The target is an acyltransferase from Enterococcus: MDPIIEKRLKLINTFENNQLRILLFRKSVRSCGEELFLGKDVFFLSGSNITIGKNVIVMDNVCFLDFDTINIGNNVIIGEGVTVYPGVTVGDNVILNPFTVVKKSIF

The starting binder is a nanobody: EVQLQASGGGLVQAGGSLRLSCAASRSLDSFAAMGWYRQAPGKQRELVASIRYFGSTIYPDSVKGRFAISRDNAENTVYLQMNSLKPEDTAVYYCNTLDFSGREFWGQGTQVTVSS

Predicted starting complex, target first:
């Protein structure tokens, strides 16, 4: 784990001000659209391989294994405890149920 | 390569408790997630508990409040404390780990049998 990324994740997951949490998360990912909801205890490896559309809900304990590119579309709900594998694209309007392990792209 | 050794299964009466252990051949801080799954005969393998890199835990509703996952980084070991056991908890329990590249590693199963 890169110490700089680890420190950034700790800050994202400990700030009480939700706007600051979202701002730091936006700066950590490649791109992120408007209207992000960001739950607690989220994880990413680098952040820089993640693109996220608008109106995305990221619930608690979501894990992005962005060892390779992860693309999240618009209007996506990512349920609690979901893990997104490297190289996965999640299409627009997808709802990922809690505890899903997304090993392949889903549209 | 990661070796995982699961142990602690056995026969227990309904309402009883059991603690499973999973010893890893690598430091636990090399994994994004560690967890316990179970599989009953004729059923698909299902998650029962996961502990994330920073220590947060997740449980499906079927075990929430009864099972607790924990870890000991010094011993490279993950634990599953199972309380208030029911006959429907009877299954082979597997530990697994997930590294940062998306590779999964699985232990051999340990049988848990809960008699009524």
């Amino acid at each position: 784990m890169d110490p700089i990324i680890e420190k950034r994740l700790k800050l994202i997951n400990t700030f009480e001000n939700n706007q600051l949490r979202i701002l730091l998360f936006r700066k950590s990912v490649r791109s992120c659209g408007e209207e992000l909801f960001l739950g607690k205890d989220v994880f990413f490896l680098s952040g820089s391989n993640i693109t996220i559309g608008k109106n995305v809900i990221v619930m608690d304990n979501v894990c992005f294994l962005d060892f390779d590119t992860i693309n999240i579309g618009n209007n996506v709900i990512i349920g609690e405890g979901v893990t997104v594998y490297p190289g996965v694209t999640v299409g627009d309007n997808v709802i990922l149920n809690p505890f899903t392990v997304v090993k392949k792209s889903i549209f | 390569e990661v070796q995982l050794q699961a142990s602690g299964g056995g026969l227990v009466q309904a309402g009883g408790s059991l603690r499973l252990s999973c010893a890893a051949s690598r430091s636990l801080d090399s994994f994004a997630a560690m967890g316990w799954y179970r599989q009953a005969p004729g059923k698909q393998r299902e998650l029962v508990a996961s502990i994330r890199y920073f220590g947060s835990t997740i449980y499906p509703d079927s075990v929430k409040g009864r099972f607790a996952i924990s870890r000991d980084n010094a011993e490279n070991t993950v634990y599953l404390q199972m309380n208030s056991l029911k006959p429907e908890d009877t299954a082979v329990y597997y530990c697994n780990t997930l590294d940062f590249s998306g590779r999964e590693f699985w232990g051999q199963g340990t049988q848990v049998t809960v008699s009524s």

The site combines a target helix, bearing Glu6, Leu9 and Lys10, with loops that mix hydrophobic and polar side chains. The nanobody meets it mainly through CDR2 and CDR3. Residues are numbered sequentially along each chain, not by an antibody scheme.

All structures and binding effects here are computed, not measured. Each step alters the parent, the best design so far, and its changes carry forward only if the variant becomes the new parent.

Problem: In the binder's CDR3, Leu98 rests against target Leu65 and Tyr85, and Phe100 against target Phe43 and Leu45. Does L98F/F100Y weaken the interaction?

Solution: Yes, the predicted interaction is far weaker, and the binder has no reliable pose. Extra bulk or a new hydroxyl may suit these hydrophobic contacts poorly, but the two effects cannot be separated.

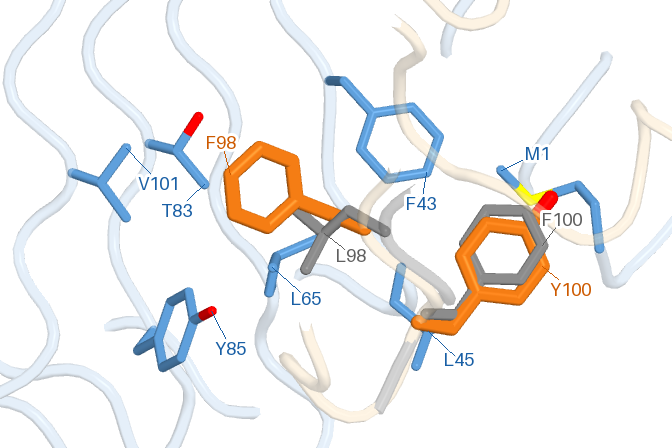
L98F/F100Y near target Phe43, Leu45, Leu65 and Tyr85, with old side chains gray, new ones orange and target residues blue. Only one of the repeated predictions is pictured each time, with dashes for its possible hydrogen bonds; the description keeps to bonds found in a majority of the models.

Problem: Binder Phe54, in CDR2, lies against target Glu6, Leu9, Lys10 and Phe43. How does F54L alter recognition of the target?

Solution: Predicted recognition improves, and this variant becomes the parent. Leu54 keeps the contacts with Glu6 and Leu9 only. A smaller aliphatic side chain may fit the helix more comfortably, though the contacts alone do not explain the gain.

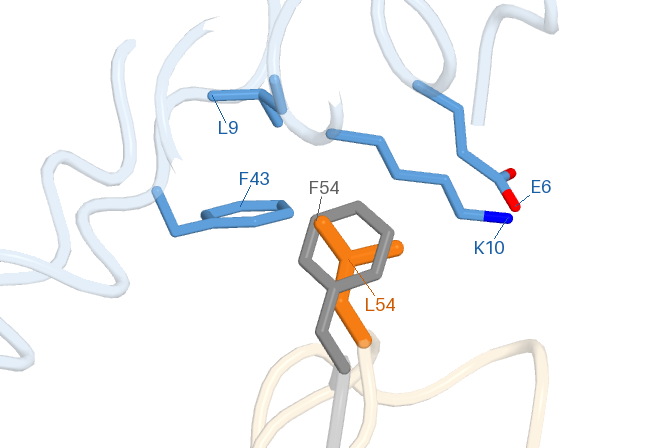
F54L beside target Glu6, Leu9, Lys10 and Phe43.

Problem: Binder Arg52, in CDR2, hydrogen-bonds to target Thr83 and the backbone of Asn61 and Gly81. Is R52N beneficial, detrimental or neutral?

Solution: Strongly detrimental in the prediction, with no dependable binding geometry. Asparagine is probably too short to bridge the groups that arginine reaches.

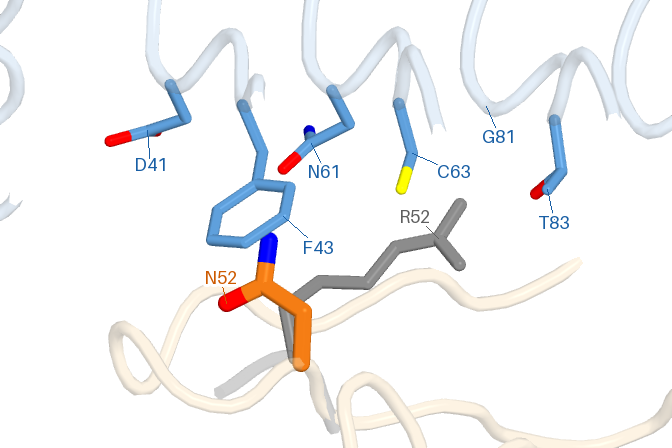
R52N laid onto the earlier pose, near target Asn61, Gly81 and Thr83.

Problem: Binder Tyr53, in CDR2, contacts target Met1 and Phe43 and hydrogen-bonds to Glu6. Should I worry about Y53E?

Solution: Yes, binding is predicted to worsen sharply, and the pose is uncertain. Glutamate removes the aromatic ring and would bring a negative charge near Glu6, which likely repels it.

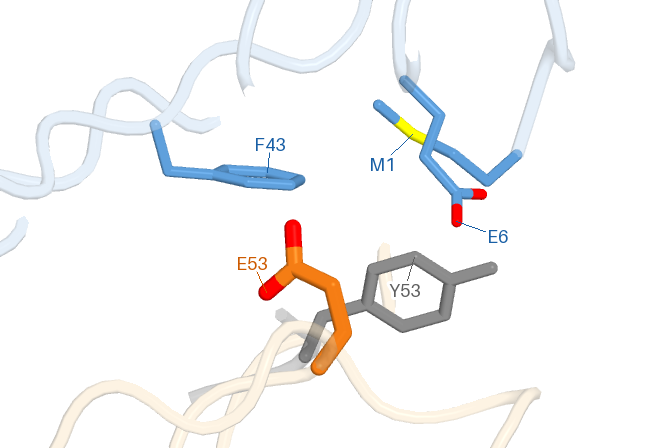
Y53E laid onto the earlier pose, near target Met1, Glu6 and Phe43.

Problem: Binder Gly102, in CDR3, only grazes target Leu65, Tyr85 and Pro86. Does G102R weaken the interaction?

Solution: Yes, the modelled interaction weakens greatly, and no convincing complex forms. There may be no room for arginine, or the loop may need glycine's backbone flexibility.

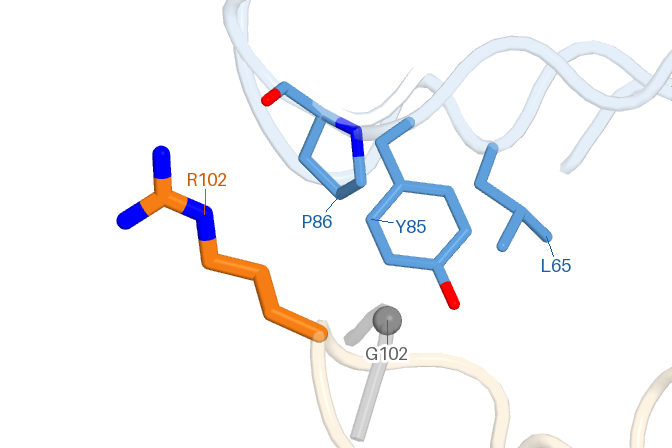
G102R laid onto the earlier pose, near target Leu65, Tyr85 and Pro86.

Problem: Binder Ser56, in CDR2, sits against target Asp41 and hydrogen-bonds to Asn61. How does S56R alter recognition?

Solution: Predicted recognition becomes much worse, and the binder cannot be placed with confidence. Arginine could in principle pair with Asp41, but it is probably too large for this spot.

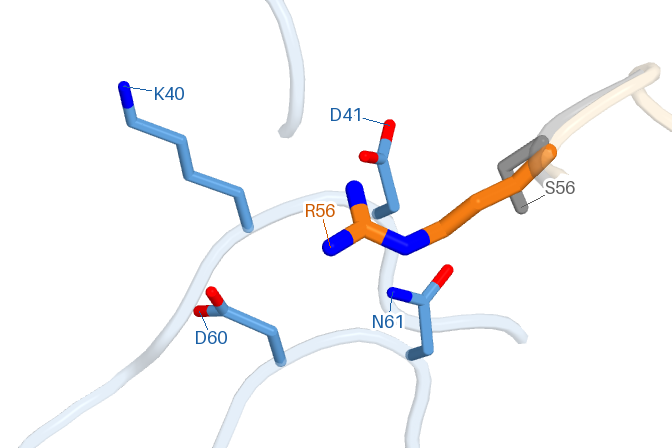
S56R laid onto the earlier pose, near target Lys40, Asp41, Asp60 and Asn61.

Problem: Binder Asp29, in CDR1, has no consistent target contact, while Ser101, in CDR3, touches target Phe67. Which label fits D29S/S101R: beneficial, detrimental or neutral?

Solution: Beneficial, by a large predicted margin, and both changes enter the parent. Ser29 still has no steady partner, Arg101 lies against Phe67, and the binder's framework Pro60 now meets target Phe99. Arginine may offer the Phe67 ring more surface or a cation–π interaction, but neither change can be credited alone.

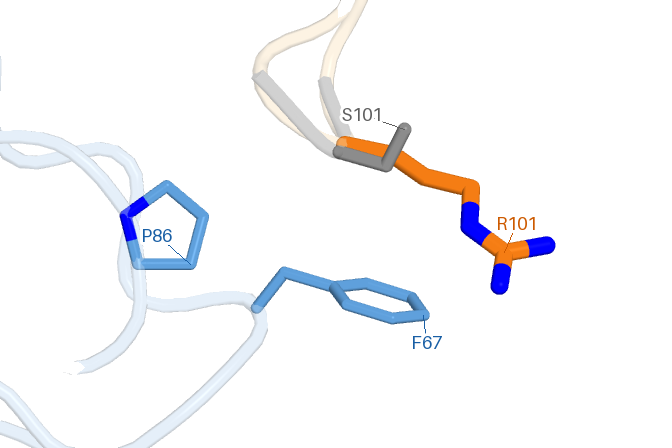
S101R beside target Phe67 and Pro86.

Problem: Binder Leu98 contacts target Leu65 and Tyr85, and binder Arg101 contacts target Phe67. Is L98E/R101L cause for concern?

Solution: Yes, binding is predicted to worsen. Glu98 keeps Tyr85 but loses Leu65, while Leu101 still meets Phe67. Elsewhere, binder Leu54 gains target Phe43, and binder Tyr53 loses its hydrogen bond to target Glu6. A charge on a hydrophobic patch is a plausible cost, though losing arginine may also matter.

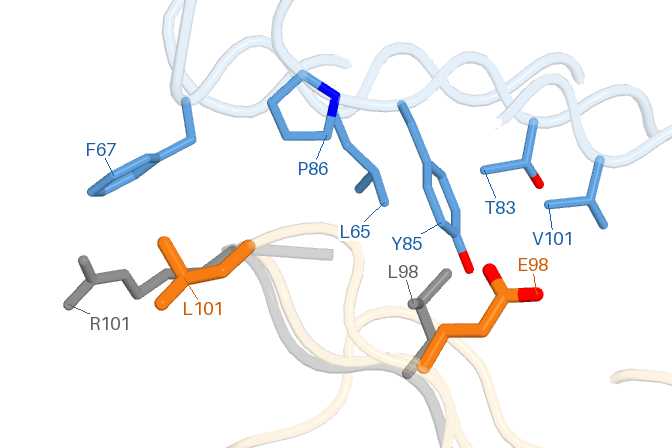
L98E/R101L near target Leu65, Phe67 and Tyr85.

Problem: Binder Arg52 bonds to target Asn61, Gly81 and Thr83, whereas Asp99, in CDR3, just brushes target Leu65. Does R52D/D99M weaken the interaction?

Solution: Yes, predicted binding falls steeply, with no trustworthy pose. Aspartate cannot donate hydrogen bonds to backbone carbonyls as arginine can. That reading agrees with R52N, although Met99 may contribute.

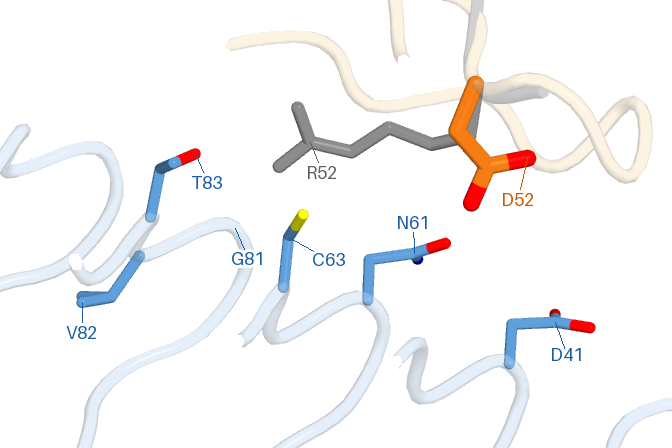
R52D laid onto the earlier pose, near target Asn61, Gly81 and Thr83.

Problem: Target Asn61, one of binder Arg52's hydrogen-bond partners, is also lightly touched by Thr57 in CDR2. How does R52K/T57V alter recognition?

Solution: Recognition is predicted to be far worse. Lys52 only skims target Asn61 and Thr83, and Val57 remains marginal. The binder also loses Tyr53's hydrogen bond to target Glu6 and Pro60's contact with target Phe99. Positive charge alone seems unable to replace arginine's branched array of donors, though the valine's effect is not isolated.

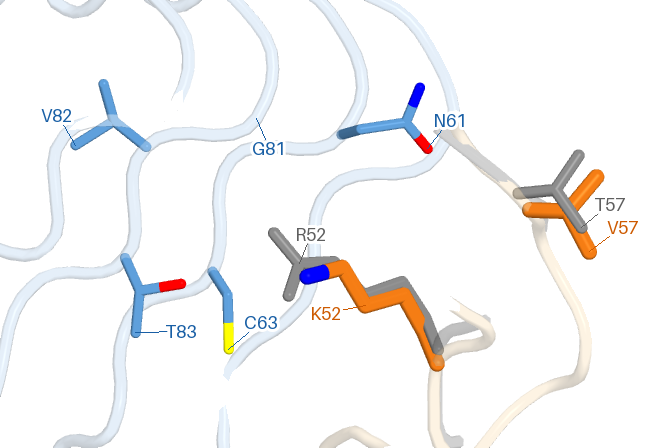
R52K/T57V near target Asn61, Gly81 and Thr83.

Problem: Binder Leu98 nestles against target Leu65 and Tyr85. Is L98Y beneficial, detrimental or neutral?

Solution: Detrimental, with a large predicted loss. Tyr98 loses Leu65 and hardly reaches Tyr85. Binder Leu54 gains target Phe43, but the hydrogen bonds from binder Tyr53 to target Glu6 and from binder Glu104 to target Tyr85 disappear. The ring probably fits poorly and shifts the interface, which may also apply to Phe98 earlier.

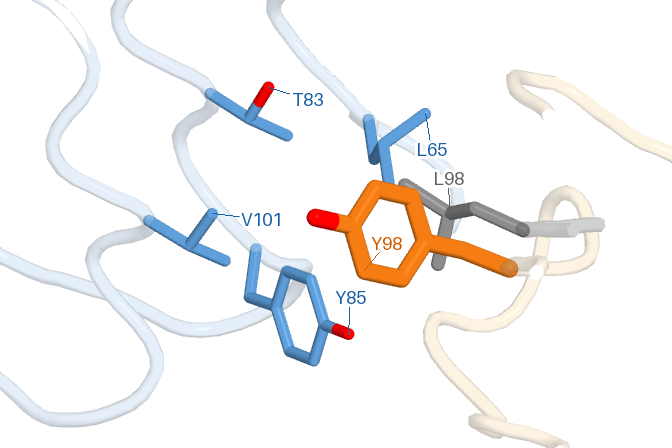
L98Y near target Leu65, Thr83, Tyr85 and Val101.

Problem: Binder Ser56 touches target Asp41 and hydrogen-bonds to Asn61. Should S56G worry me?

Solution: Yes, binding is expected to worsen. Gly56 retains only a faint contact with Asn61, suggesting that serine's small side chain does useful work.

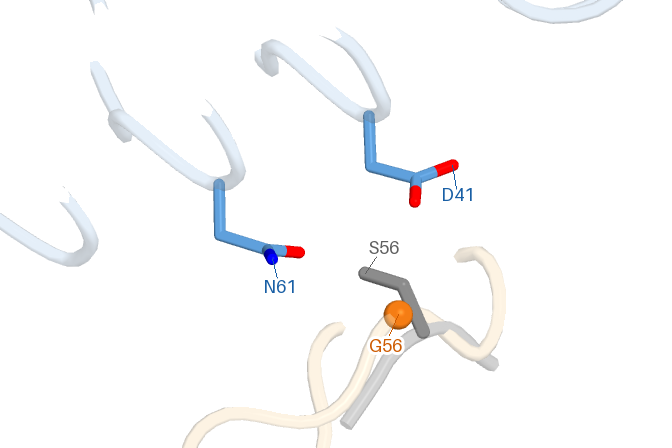
S56G beside target Asp41 and Asn61.

Problem: Binder Tyr53 engages target Met1, Glu6 and Phe43, while binder Asp99 scarcely meets target Leu65. Does Y53E/D99W weaken the interaction?

Solution: Yes, the computed interaction is much weaker, and its geometry is unresolved. Y53E alone was very costly in an earlier parent, so it could account for this result. The effect of Trp99 remains unknown.

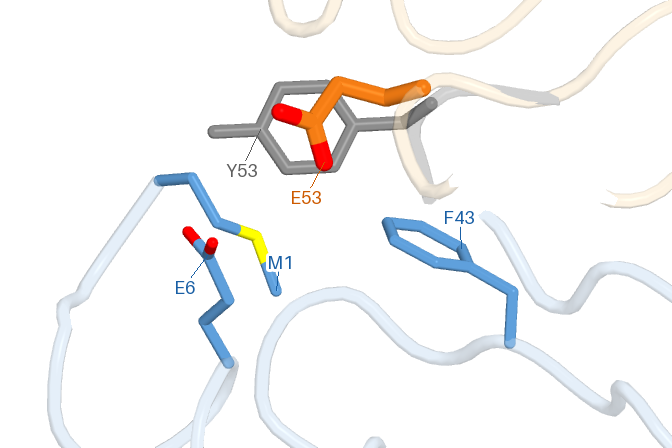
Y53E laid onto the earlier pose, beside target Met1, Glu6 and Phe43.

Problem: Binder Ser56 lies against target Asp41 and shares a hydrogen bond with Asn61. How does S56Y alter recognition?

Solution: Predicted recognition deteriorates greatly, leaving no reliable pose. Tyrosine keeps a hydroxyl but carries it much farther out, on a ring that probably crowds the site.

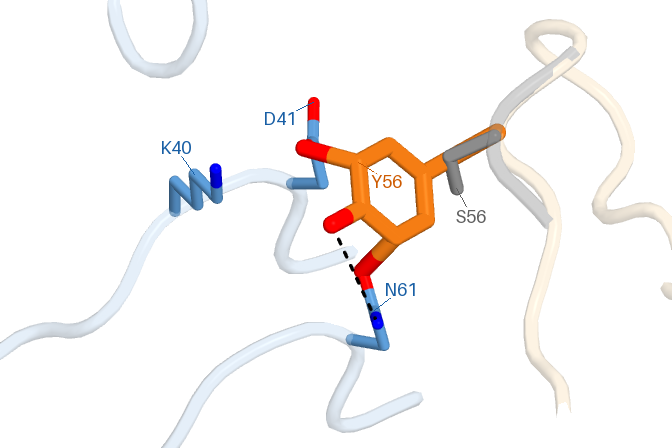
S56Y near target Lys40, Asp41 and Asn61.

Problem: The parent still has Ser56 against target Asp41 and bonded to Asn61. Which label fits S56N: beneficial, detrimental or neutral?

Solution: Beneficial in the prediction, and this variant becomes the parent. Asn56 preserves both interactions, and binder Leu54 gains contact with target Phe43. Asparagine may fill the space better than serine or glycine without the bulk of arginine or tyrosine. The Phe43 contact also appears in poorer variants, so it is not a sufficient explanation.

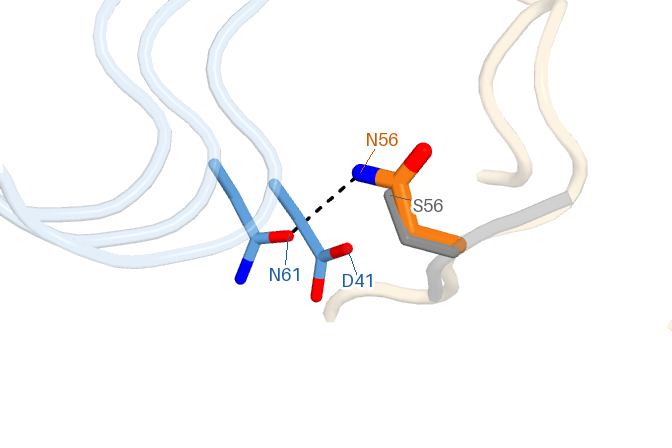
S56N beside target Asp41 and Asn61.

Problem: Binder Ala32, in CDR1, grazes target Leu65, and Ile58, in CDR2, rests on target Asn61 and Phe99. Should I be concerned about A32L/I58N?

Solution: Yes, binding is predicted to be far worse, with no well-defined complex. Asn58 may give up hydrophobic contact with Phe99, or Leu32 may crowd its surroundings. This step cannot distinguish the two.

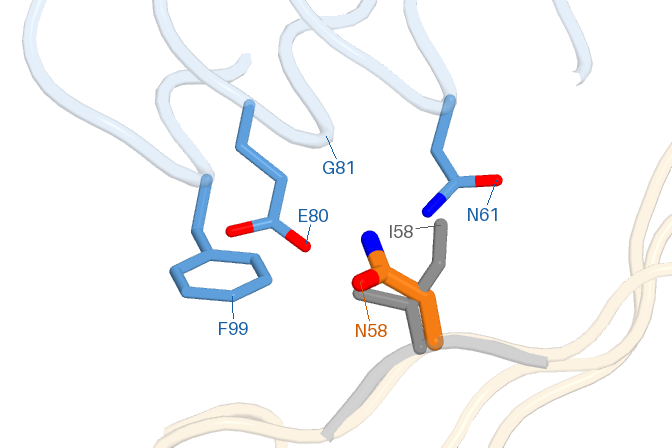
I58N near target Asn61, Glu80, Gly81 and Phe99.

The best design carries D29S/F54L/S56N/S101R. Its interface is modelled with confidence, and it is predicted to bind far better than the starting nanobody.

Its sequence is: EVQLQASGGGLVQAGGSLRLSCAASRSLSSFAAMGWYRQAPGKQRELVASIRYLGNTIYPDSVKGRFAISRDNAENTVYLQMNSLKPEDTAVYYCNTLDFRGREFWGQGTQVTVSS

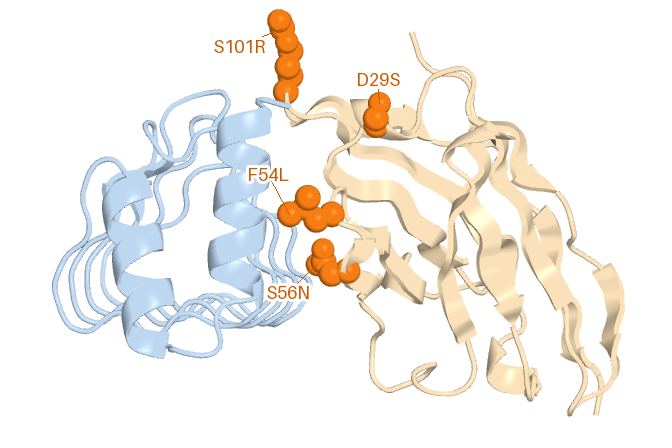
The whole final complex, with the target pale blue, the binder pale orange and the side chains that differ from the start as orange spheres.

What does this target want from a binder? In CDR2, the predictions favor arginine at 52, reaching the backbone of target Asn61 and Gly81, although its bond to Thr83 is absent from the final model. They favor Tyr53 against target Met1, Glu6 and Phe43, and leucine over phenylalanine at 54, beside the helix. Position 56 does best with a compact polar side chain, asparagine ahead of serine, facing target Asp41 and Asn61.

In CDR3, the favored design sets Leu98 on target Leu65 and Tyr85, and Phe100 on target Phe43 and Leu45. Binder Arg101, introduced together with Ser29, lies on target Phe67. Binder Glu104 hydrogen-bonds to target Tyr85 and forms a salt bridge with Lys103, while binder Leu47, Ile58 and Pro60 gather around target Phe99. Of those four binder residues, only Ile58 is varied here.

The predictions argue against shortening binder Arg52, even to lysine, against acidic residues at 53 or 98, and against an aromatic ring at 98, though some of this evidence comes from paired changes. They also disfavor either a bulky residue or glycine at 56, and arginine in place of Gly102.